Computational notebook: a 63-residue minibinder against the regulatory protein RecX from Methylomarinovum

Target, RecX (possibly one domain of it): MRKLTARGFDAELTREVIDALRSRGWQDDARFVESFVRSRLQRGHGPLRVRFELRGKGVDDAVIEAVLAEMAPDWSEAAARACRRKFGDGPASDRNEYARRWRFLARRGFDSEQIRSVLDKP
Binder, starting design and first reference: NPSPEEKAQMALYQDYLANGFSPKAARKIVMIFALEFANGGEELDDDELEAFDEDLGDFADNQ

Structures and binding outcomes alike were calculated; nothing here was measured. The site on RecX was largely helical and rich in arginine. Target residues Arg49, Arg55, Arg103, Arg107 and Arg108 lay around a less polar surface that included Leu48, Phe52, Trp102 and Ala106. The starting binder met it with three helices and its tail. Helix 1 ran along Leu48, Phe52 and Arg55, helix 2 covered Arg49, Phe52 and Arg107, and helix 3 and the tail lay against Arg103 and Trp102. Acidic binder residues paired with several of the arginines. Each variant below was compared with the reference, meaning the best design so far.

1. Logged D15Y + I29A. In the reference, Asp15 on helix 1 touched the target's Leu48 and formed a salt bridge with Arg55, while Ile29 on helix 2 rested against Ala106. Predicted affinity for the target: much worsened. The reference stood. The model gave no trustworthy placement for either new side chain, so no new contacts can be read. A likely reason is that tyrosine could not replace the negative charge facing Arg55, though the smaller Ala29 may have contributed.

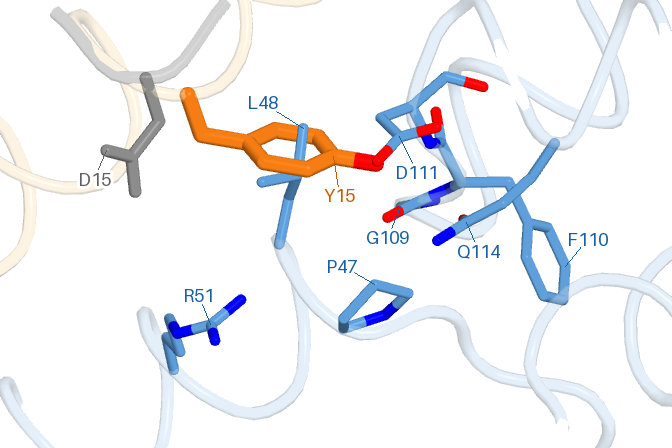
D15Y from the variant laid onto the earlier design's pose, with the old side chain gray, the new one orange and target residues, including Leu48, Arg51 and Asp111, blue. Each close-up shows one of several predicted models, with close polar atoms joined by dashes; a bond that most other predictions lack is treated as absent in the text.

2. Should E43A + F59L be made, what would be replaced? Glu43, in a loop, hydrogen-bonded to His45 and formed a salt bridge with Arg108; Phe59, in the tail, lay against Trp102 and Arg103. Recognition of the target was predicted to continue essentially unaltered, and the reference was kept. Ala43 only grazed Arg49, and Leu59 held Arg103 but not Trp102. Elsewhere, Phe33 lost Gly109. Leu59 was still hydrophobic, which may have limited the cost, but the pair hides each mutation's share.

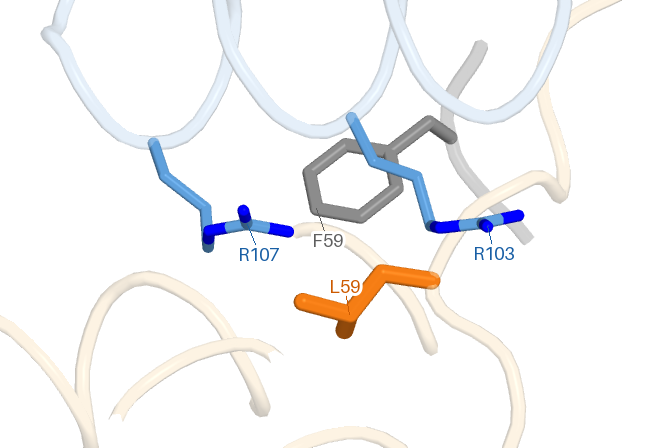
F59L, with the old binder laid onto the new pose, near target residues Arg103 and Arg107.

3. Evaluated Y16F, a single mutation on helix 1. Tyr16 touched Leu48, and its side chain hydrogen-bonded to the backbone of Ala106. This binder was predicted to bind more weakly than the reference, which remained in place. Phe16 contacted both Leu48 and Ala106, but the hydrogen bond was gone, and Ile29 no longer reached Ala106. Since phenylalanine differs from tyrosine only in lacking the hydroxyl, the lost hydrogen bond is the probable reason.

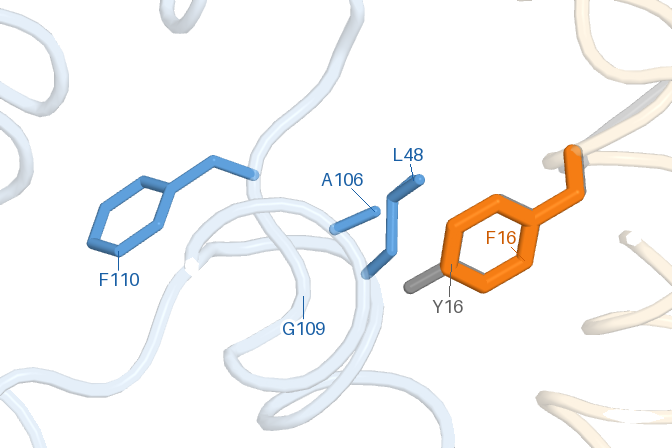
Y16F, shown with target residues Leu48, Ala106, Gly109 and Phe110.

4. The A8V + L12V variant altered two helix 1 positions. Ala8 sat against Phe52 and Arg55, and Leu12 against Leu48 and Phe52. It was predicted to be a weaker binder than the reference, which was retained. Val8 kept both contacts, while Val12 kept only Phe52. Asn19 gained Leu48 and a backbone-to-backbone hydrogen bond with Ser112, and Phe21 gained Asp111; Gln9 lost Phe52, Asp15 lost Leu48 and Phe33 lost Gly109. Valine's shorter side chain may explain the lost reach to Leu48 at position 12.

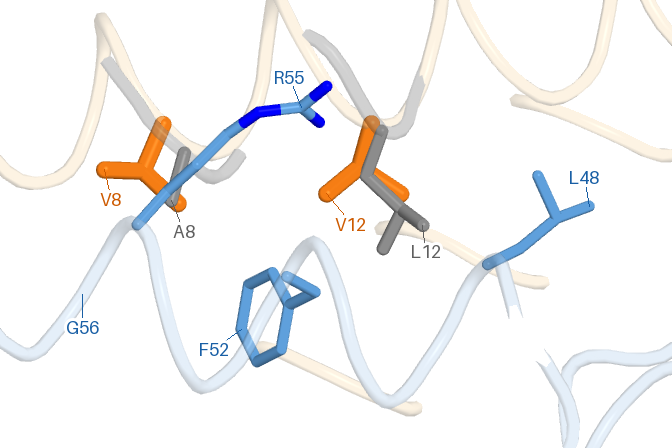
A8V + L12V, shown with target residues Leu48, Phe52, Arg55 and Gly56.

5. Note re L56D + A60N: Leu56 on helix 3 contacted Arg103, and Ala60 in the tail only brushed Trp102. The pair was predicted to leave affinity for the target about as it was, so the reference did not change. Asp56 made only marginal contact with Arg103, Asn60 gained Ala99, and Phe33 lost Gly109. An acid near an arginine may have offset some of the lost hydrophobic contact, although no salt bridge was modelled.

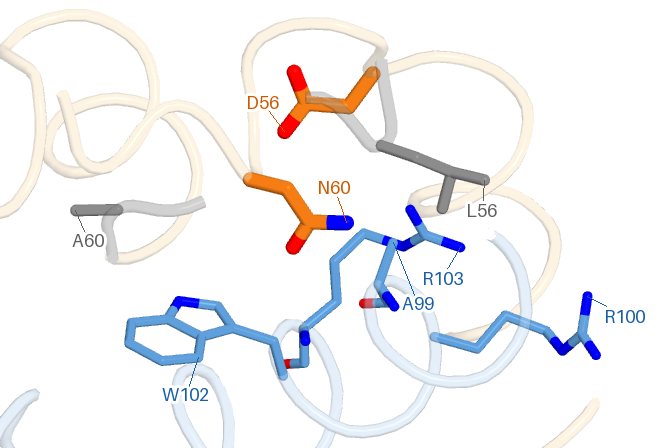
A60N + L56D, with the old binder laid onto the new pose, near target residues Ala99, Arg100, Trp102 and Arg103.

6. Given L12F + E36W, both central helices changed. Leu12 contacted Leu48 and Phe52; Glu36, on helix 2, formed a salt bridge with Arg49. The variant was expected to fall short of the reference, which carried on. Neither new side chain was placed reliably. Tryptophan has no charge to pair with Arg49, a plausible reason for the loss, but the bulkier Phe12 cannot be excluded.

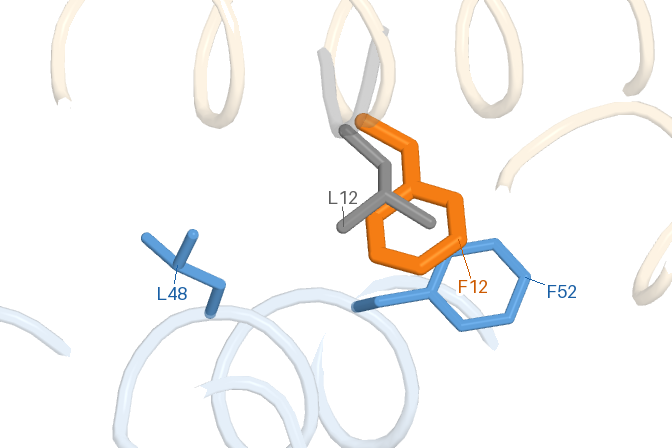
L12F, shown with target residues Leu48 and Phe52.

7. Logged F33M + D45S. Phe33 on helix 2 contacted Arg49, Phe52, Arg107 and Gly109, whereas Asp45, in a loop, had no steady target contact. Predicted affinity for the target: improved. F33M + D45S was carried into the new reference. Met33 kept Arg49 and Phe52 but not Arg107 or Gly109; Ser45 still touched nothing steadily, and Glu43 gained contact with Arg108. Methionine remained hydrophobic against Phe52, but the contacts do not clearly explain a gain, nor divide it between the mutations.

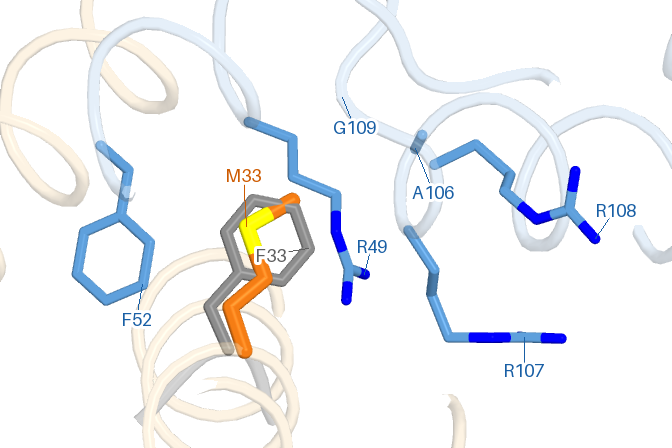
F33M, shown with target residues including Arg49, Phe52, Arg107 and Gly109.

8. Should A11S + E36L be made, Ala11 on helix 1, which touched Arg55, and Glu36, which held Arg49 in a salt bridge, would both be replaced. Recognition of the target was predicted to deteriorate severely, and the reference stayed. Ser11 kept Arg55, but Leu36 scarcely met Arg49, and Glu43 lost its contact and salt bridge with Arg108. The loss of acid-arginine pairing is the likeliest reason.

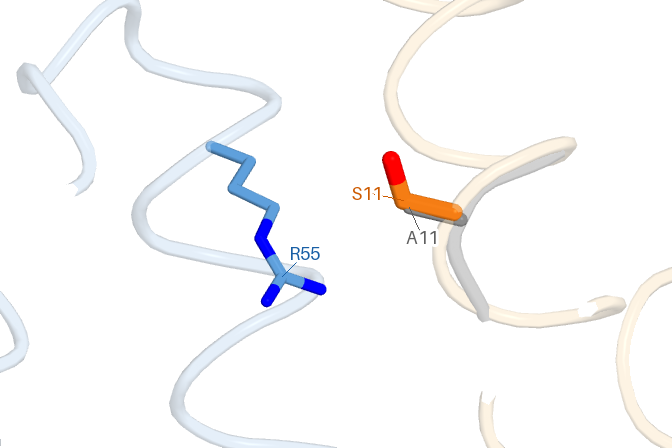
A11S, shown with target residue Arg55.

9. Evaluated M33Q + E43Y. Met33 contacted Arg49 and Phe52; Glu43 hydrogen-bonded to His45 and both touched and salt-bridged Arg108. This binder was predicted to bind far more weakly than the reference, which was kept. Neither replacement had a dependable position. Polar glutamine probably suited the spot beside Phe52 less well than methionine, but tyrosine also removed a negative charge near Arg108, and the two effects cannot be separated.

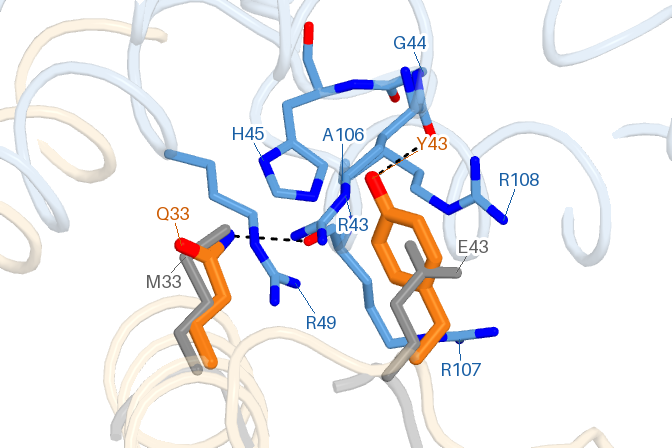
M33Q + E43Y, shown with target residues including His45, Arg49, Arg107 and Arg108.

10. The D15E + N19Q variant changed two helix 1 positions. Asp15 touched Leu48 and paired with Arg55, and Asn19 touched Asp111. It was predicted to be little different from the reference, which was left unchanged. Glu15 kept Leu48 but lost the salt bridge. Gln19 kept Asp111, and its side chain hydrogen-bonded to Ser112, including its backbone. Ala11 lost Arg55 and Glu43 lost its contact with Arg108. The new polar contacts may have balanced the lost charge pairing.

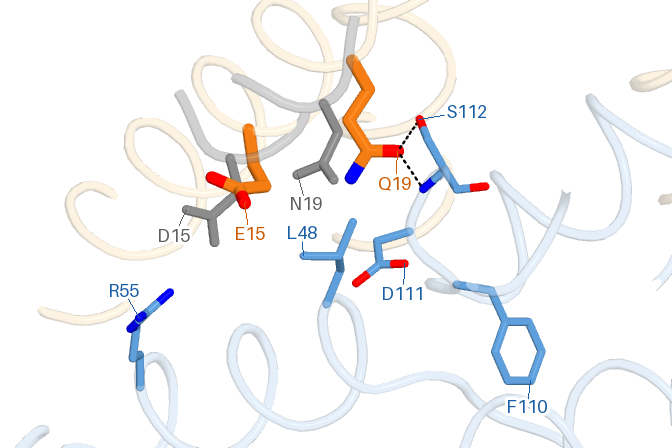
N19Q + D15E, shown with target residues Leu48, Arg55, Phe110, Asp111 and Ser112.

11. Note re A8S + E43T: Ala8 lay against Phe52 and Arg55, while Glu43 bonded to His45 and paired with Arg108. The pair was predicted to weaken affinity for the target, and the reference held. Ser8 kept both contacts and added a side-chain hydrogen bond to the backbone of Phe52, but Thr43 merely skimmed His45 and Arg49. Loss of Glu43's charge may be responsible, although E43A + F59L had roughly matched an earlier reference.

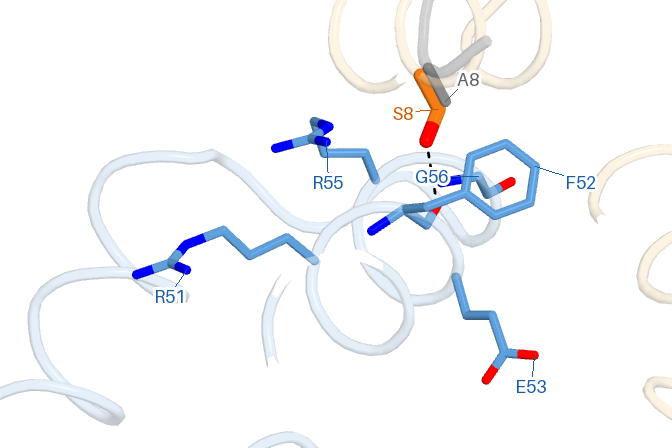
A8S, shown with target residues Arg51, Phe52, Glu53, Arg55 and Gly56.

12. Given N19L + F21N, Asn19, which touched Asp111, and Phe21, a loop residue against Ala106, were both replaced. The variant was expected to fall far short of the reference, which was retained. Leu19 kept Asp111, Asn21 had no steady target contact, and Pro4 gained Gly58. Replacing an aromatic side chain with a small polar one probably cost the contact with Ala106, though Leu19's share is unknown.

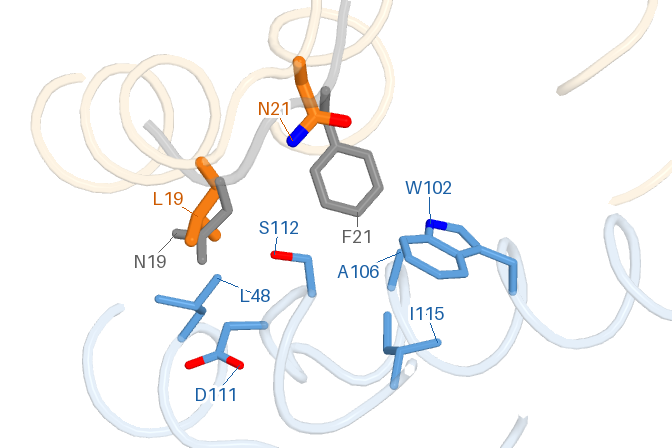
N19L + F21N, shown with target residues including Leu48, Trp102, Ala106 and Asp111.

13. Logged D15E + N19D. Asp15 again touched Leu48 and paired with Arg55, and Asn19 touched Asp111. Predicted affinity for the target: improved. Both mutations joined F33M + D45S in the reference. Glu15 kept Leu48 and the Arg55 salt bridge. Asp19 touched Asp111 and Ser112, and its side chain hydrogen-bonded to Ser112, including its backbone. Those bonds may have outweighed the like charge of nearby Asp111, but Gln19 had made similar ones without a gain, so the explanation is incomplete.

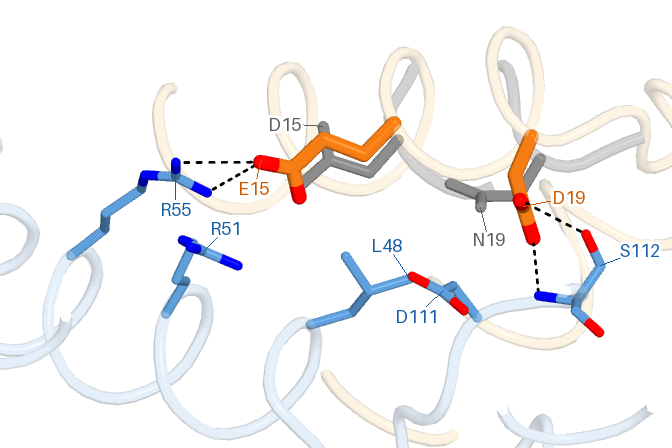
N19D + D15E, shown with target residues Leu48, Arg51, Arg55, Asp111 and Ser112.

14. The A8F + L12M variant returned to helix 1, where Ala8 met Phe52 and Arg55, and Leu12 met Leu48 and Phe52. It was predicted to be a much weaker binder than the reference, which did not change. The model could not settle either new side chain. Phenylalanine is far larger than alanine and may not have fitted at position 8, but the pairing leaves L12M's effect open.

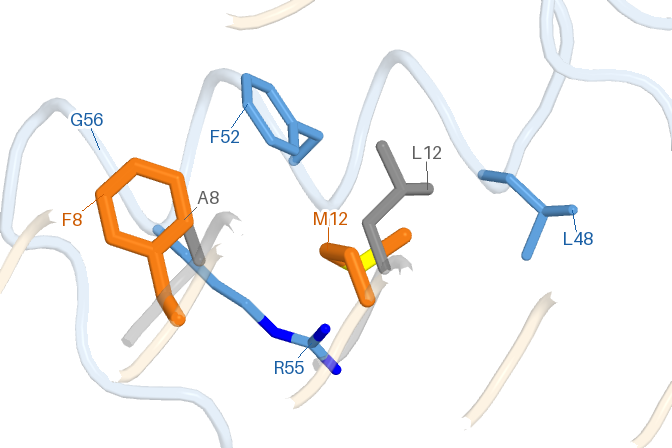
A8F + L12M, shown with target residues Leu48, Phe52, Arg55 and Gly56.

15. Note re D19E + E36T: Asp19 touched Asp111 and Ser112 and hydrogen-bonded to Ser112, while Glu36 paired with Arg49. The pair was predicted to weaken affinity for the target greatly, so the reference was kept. Glu19 stayed near like-charged Asp111 and bonded to Ser112 through both side chain and backbone. Thr36 barely reached Arg49, although Glu43 formed a new salt bridge there. Losing the charge at position 36 is the likelier cause, but it was not isolated.

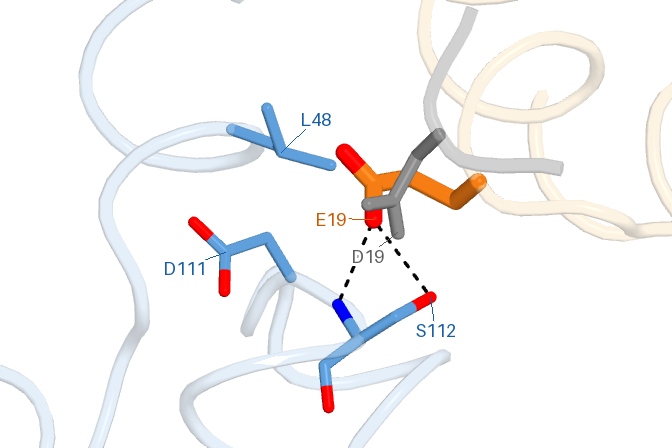
D19E, shown with target residues Leu48, Asp111 and Ser112.

16. Should A8Q + E43Y be made, Ala8 would give up its place against Phe52 and Arg55, and Glu43 its hydrogen bond to His45 and salt bridge with Arg108. Recognition of the target was predicted to deteriorate sharply, leaving the reference as it was. Gln8 contacted Phe52, Arg55 and Gly56, with a side-chain hydrogen bond to the backbone of Phe52. Tyr43 touched His45 and Arg49, and Asp46 lost its salt bridge with Lys86. Lost acid-base pairing is the probable reason.

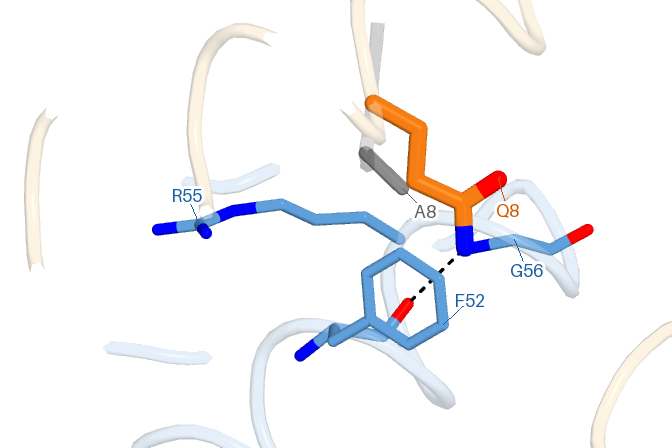
A8Q, shown with target residues Phe52, Arg55 and Gly56.

17. Evaluated G57N, a single mutation in the loop after helix 3, where Gly57 had no steady target contact. This binder was predicted to bind about as strongly as the reference, which stood. Asn57 likewise had no steady contact, while the backbone of Gly41 gained a hydrogen bond to Arg49. A side chain that does not meet the target would be expected to matter little.

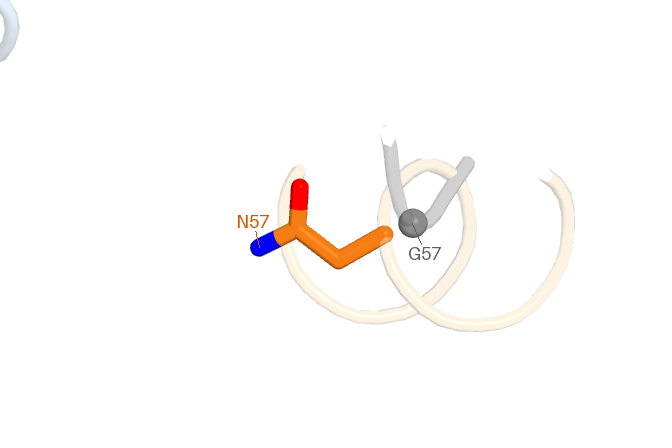
G57N, with no target residue close enough to be drawn.

18. Given I29F + M33E, two helix 2 positions changed: Ile29, which lightly touched Ala106, and Met33, which lay against Arg49 and Phe52. The variant was expected to fall far short of the reference, which was retained. Neither new side chain had a credible placement. Charged glutamate probably suited the hydrophobic contact with Phe52 poorly, despite Arg49 nearby, but the larger Phe29 may also have mattered.

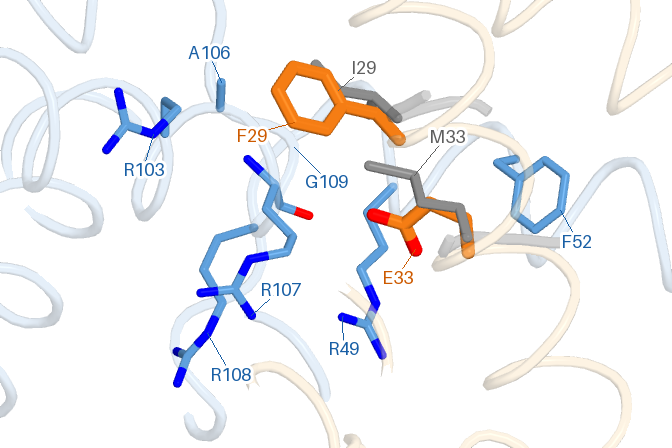
M33E + I29F, shown with target residues including Arg49, Phe52, Ala106 and Arg107.

19. Logged K28A, a single mutation on helix 2, where Lys28 had no steady target contact. Predicted affinity for the target: improved. K28A was added to the reference. Ala28 also touched nothing steadily. Elsewhere, the backbone of Gly57 gained a hydrogen bond to Arg103, Asp58 reached Ala99 and Phe59 reached Tyr98, while Asp53 lost its salt bridge with Arg107. Removing a positive charge may suit so arginine-rich a target, but the contacts do not establish this.

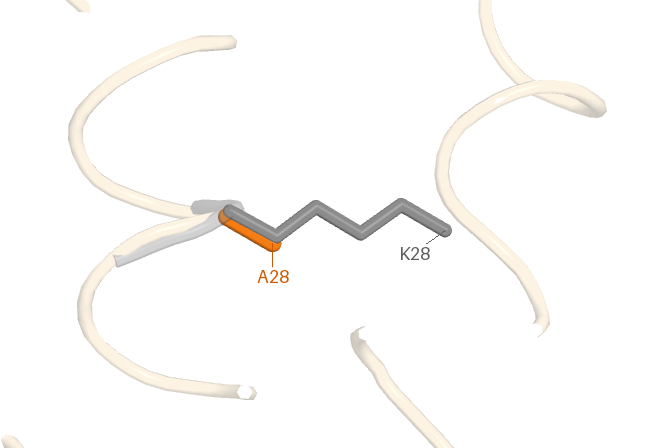
K28A, with no target residue close enough to be drawn.

The last reference was the overall best, carrying D15E, N19D, K28A, F33M and D45S. It was predicted to bind far more strongly than the starting design.

Final design: NPSPEEKAQMALYQEYLADGFSPKAARAIVMIMALEFANGGEELSDDELEAFDEDLGDFADNQ

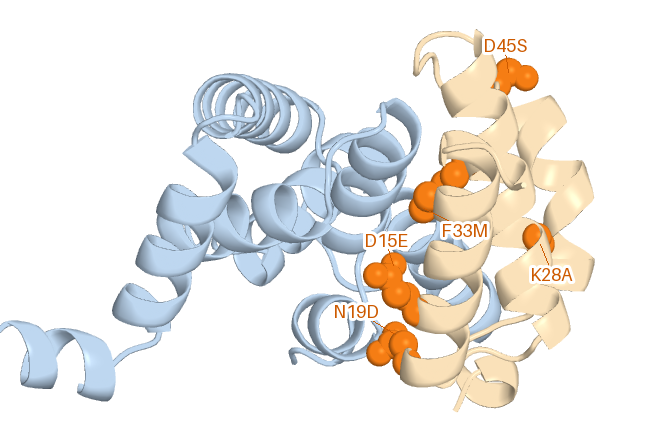
The whole final complex, with the target pale blue, the binder pale orange and the side chains that differ from the start shown as orange spheres.

What this target wants from a binder, as far as the predictions go, is a hydrophobic core edged with acids. On helix 1, they favored leucine at position 12 against Leu48 and Phe52, and small alanine at position 8. Every replacement tried at either place weakened predicted binding, though always alongside another mutation. Tyr16 has the clearest support: removing its hydroxyl alone was costly. Position 15 favored an acid facing Arg55, and position 19 did best as aspartate beside Ser112, in company with Glu15.

On helix 2, Glu36 opposite Arg49 appeared important, since tryptophan, leucine and threonine all accompanied losses. Position 33 favored methionine over phenylalanine, though only together with D45S, and polar or charged replacements there came with large losses. Ile29 and Phe21 are best kept hydrophobic, on paired evidence. Glu43 is a sensible partner for Arg108, but its importance is less certain, because alanine was tolerated alongside F59L. Positions 56, 57, 59 and 60 appeared more forgiving in the changes tried.

The predictions therefore advise against giving up acids that face arginines, placing polar groups against Phe52, or crowding position 8. They also favored removing the lysine at position 28, a reminder that a residue without direct contact can still matter.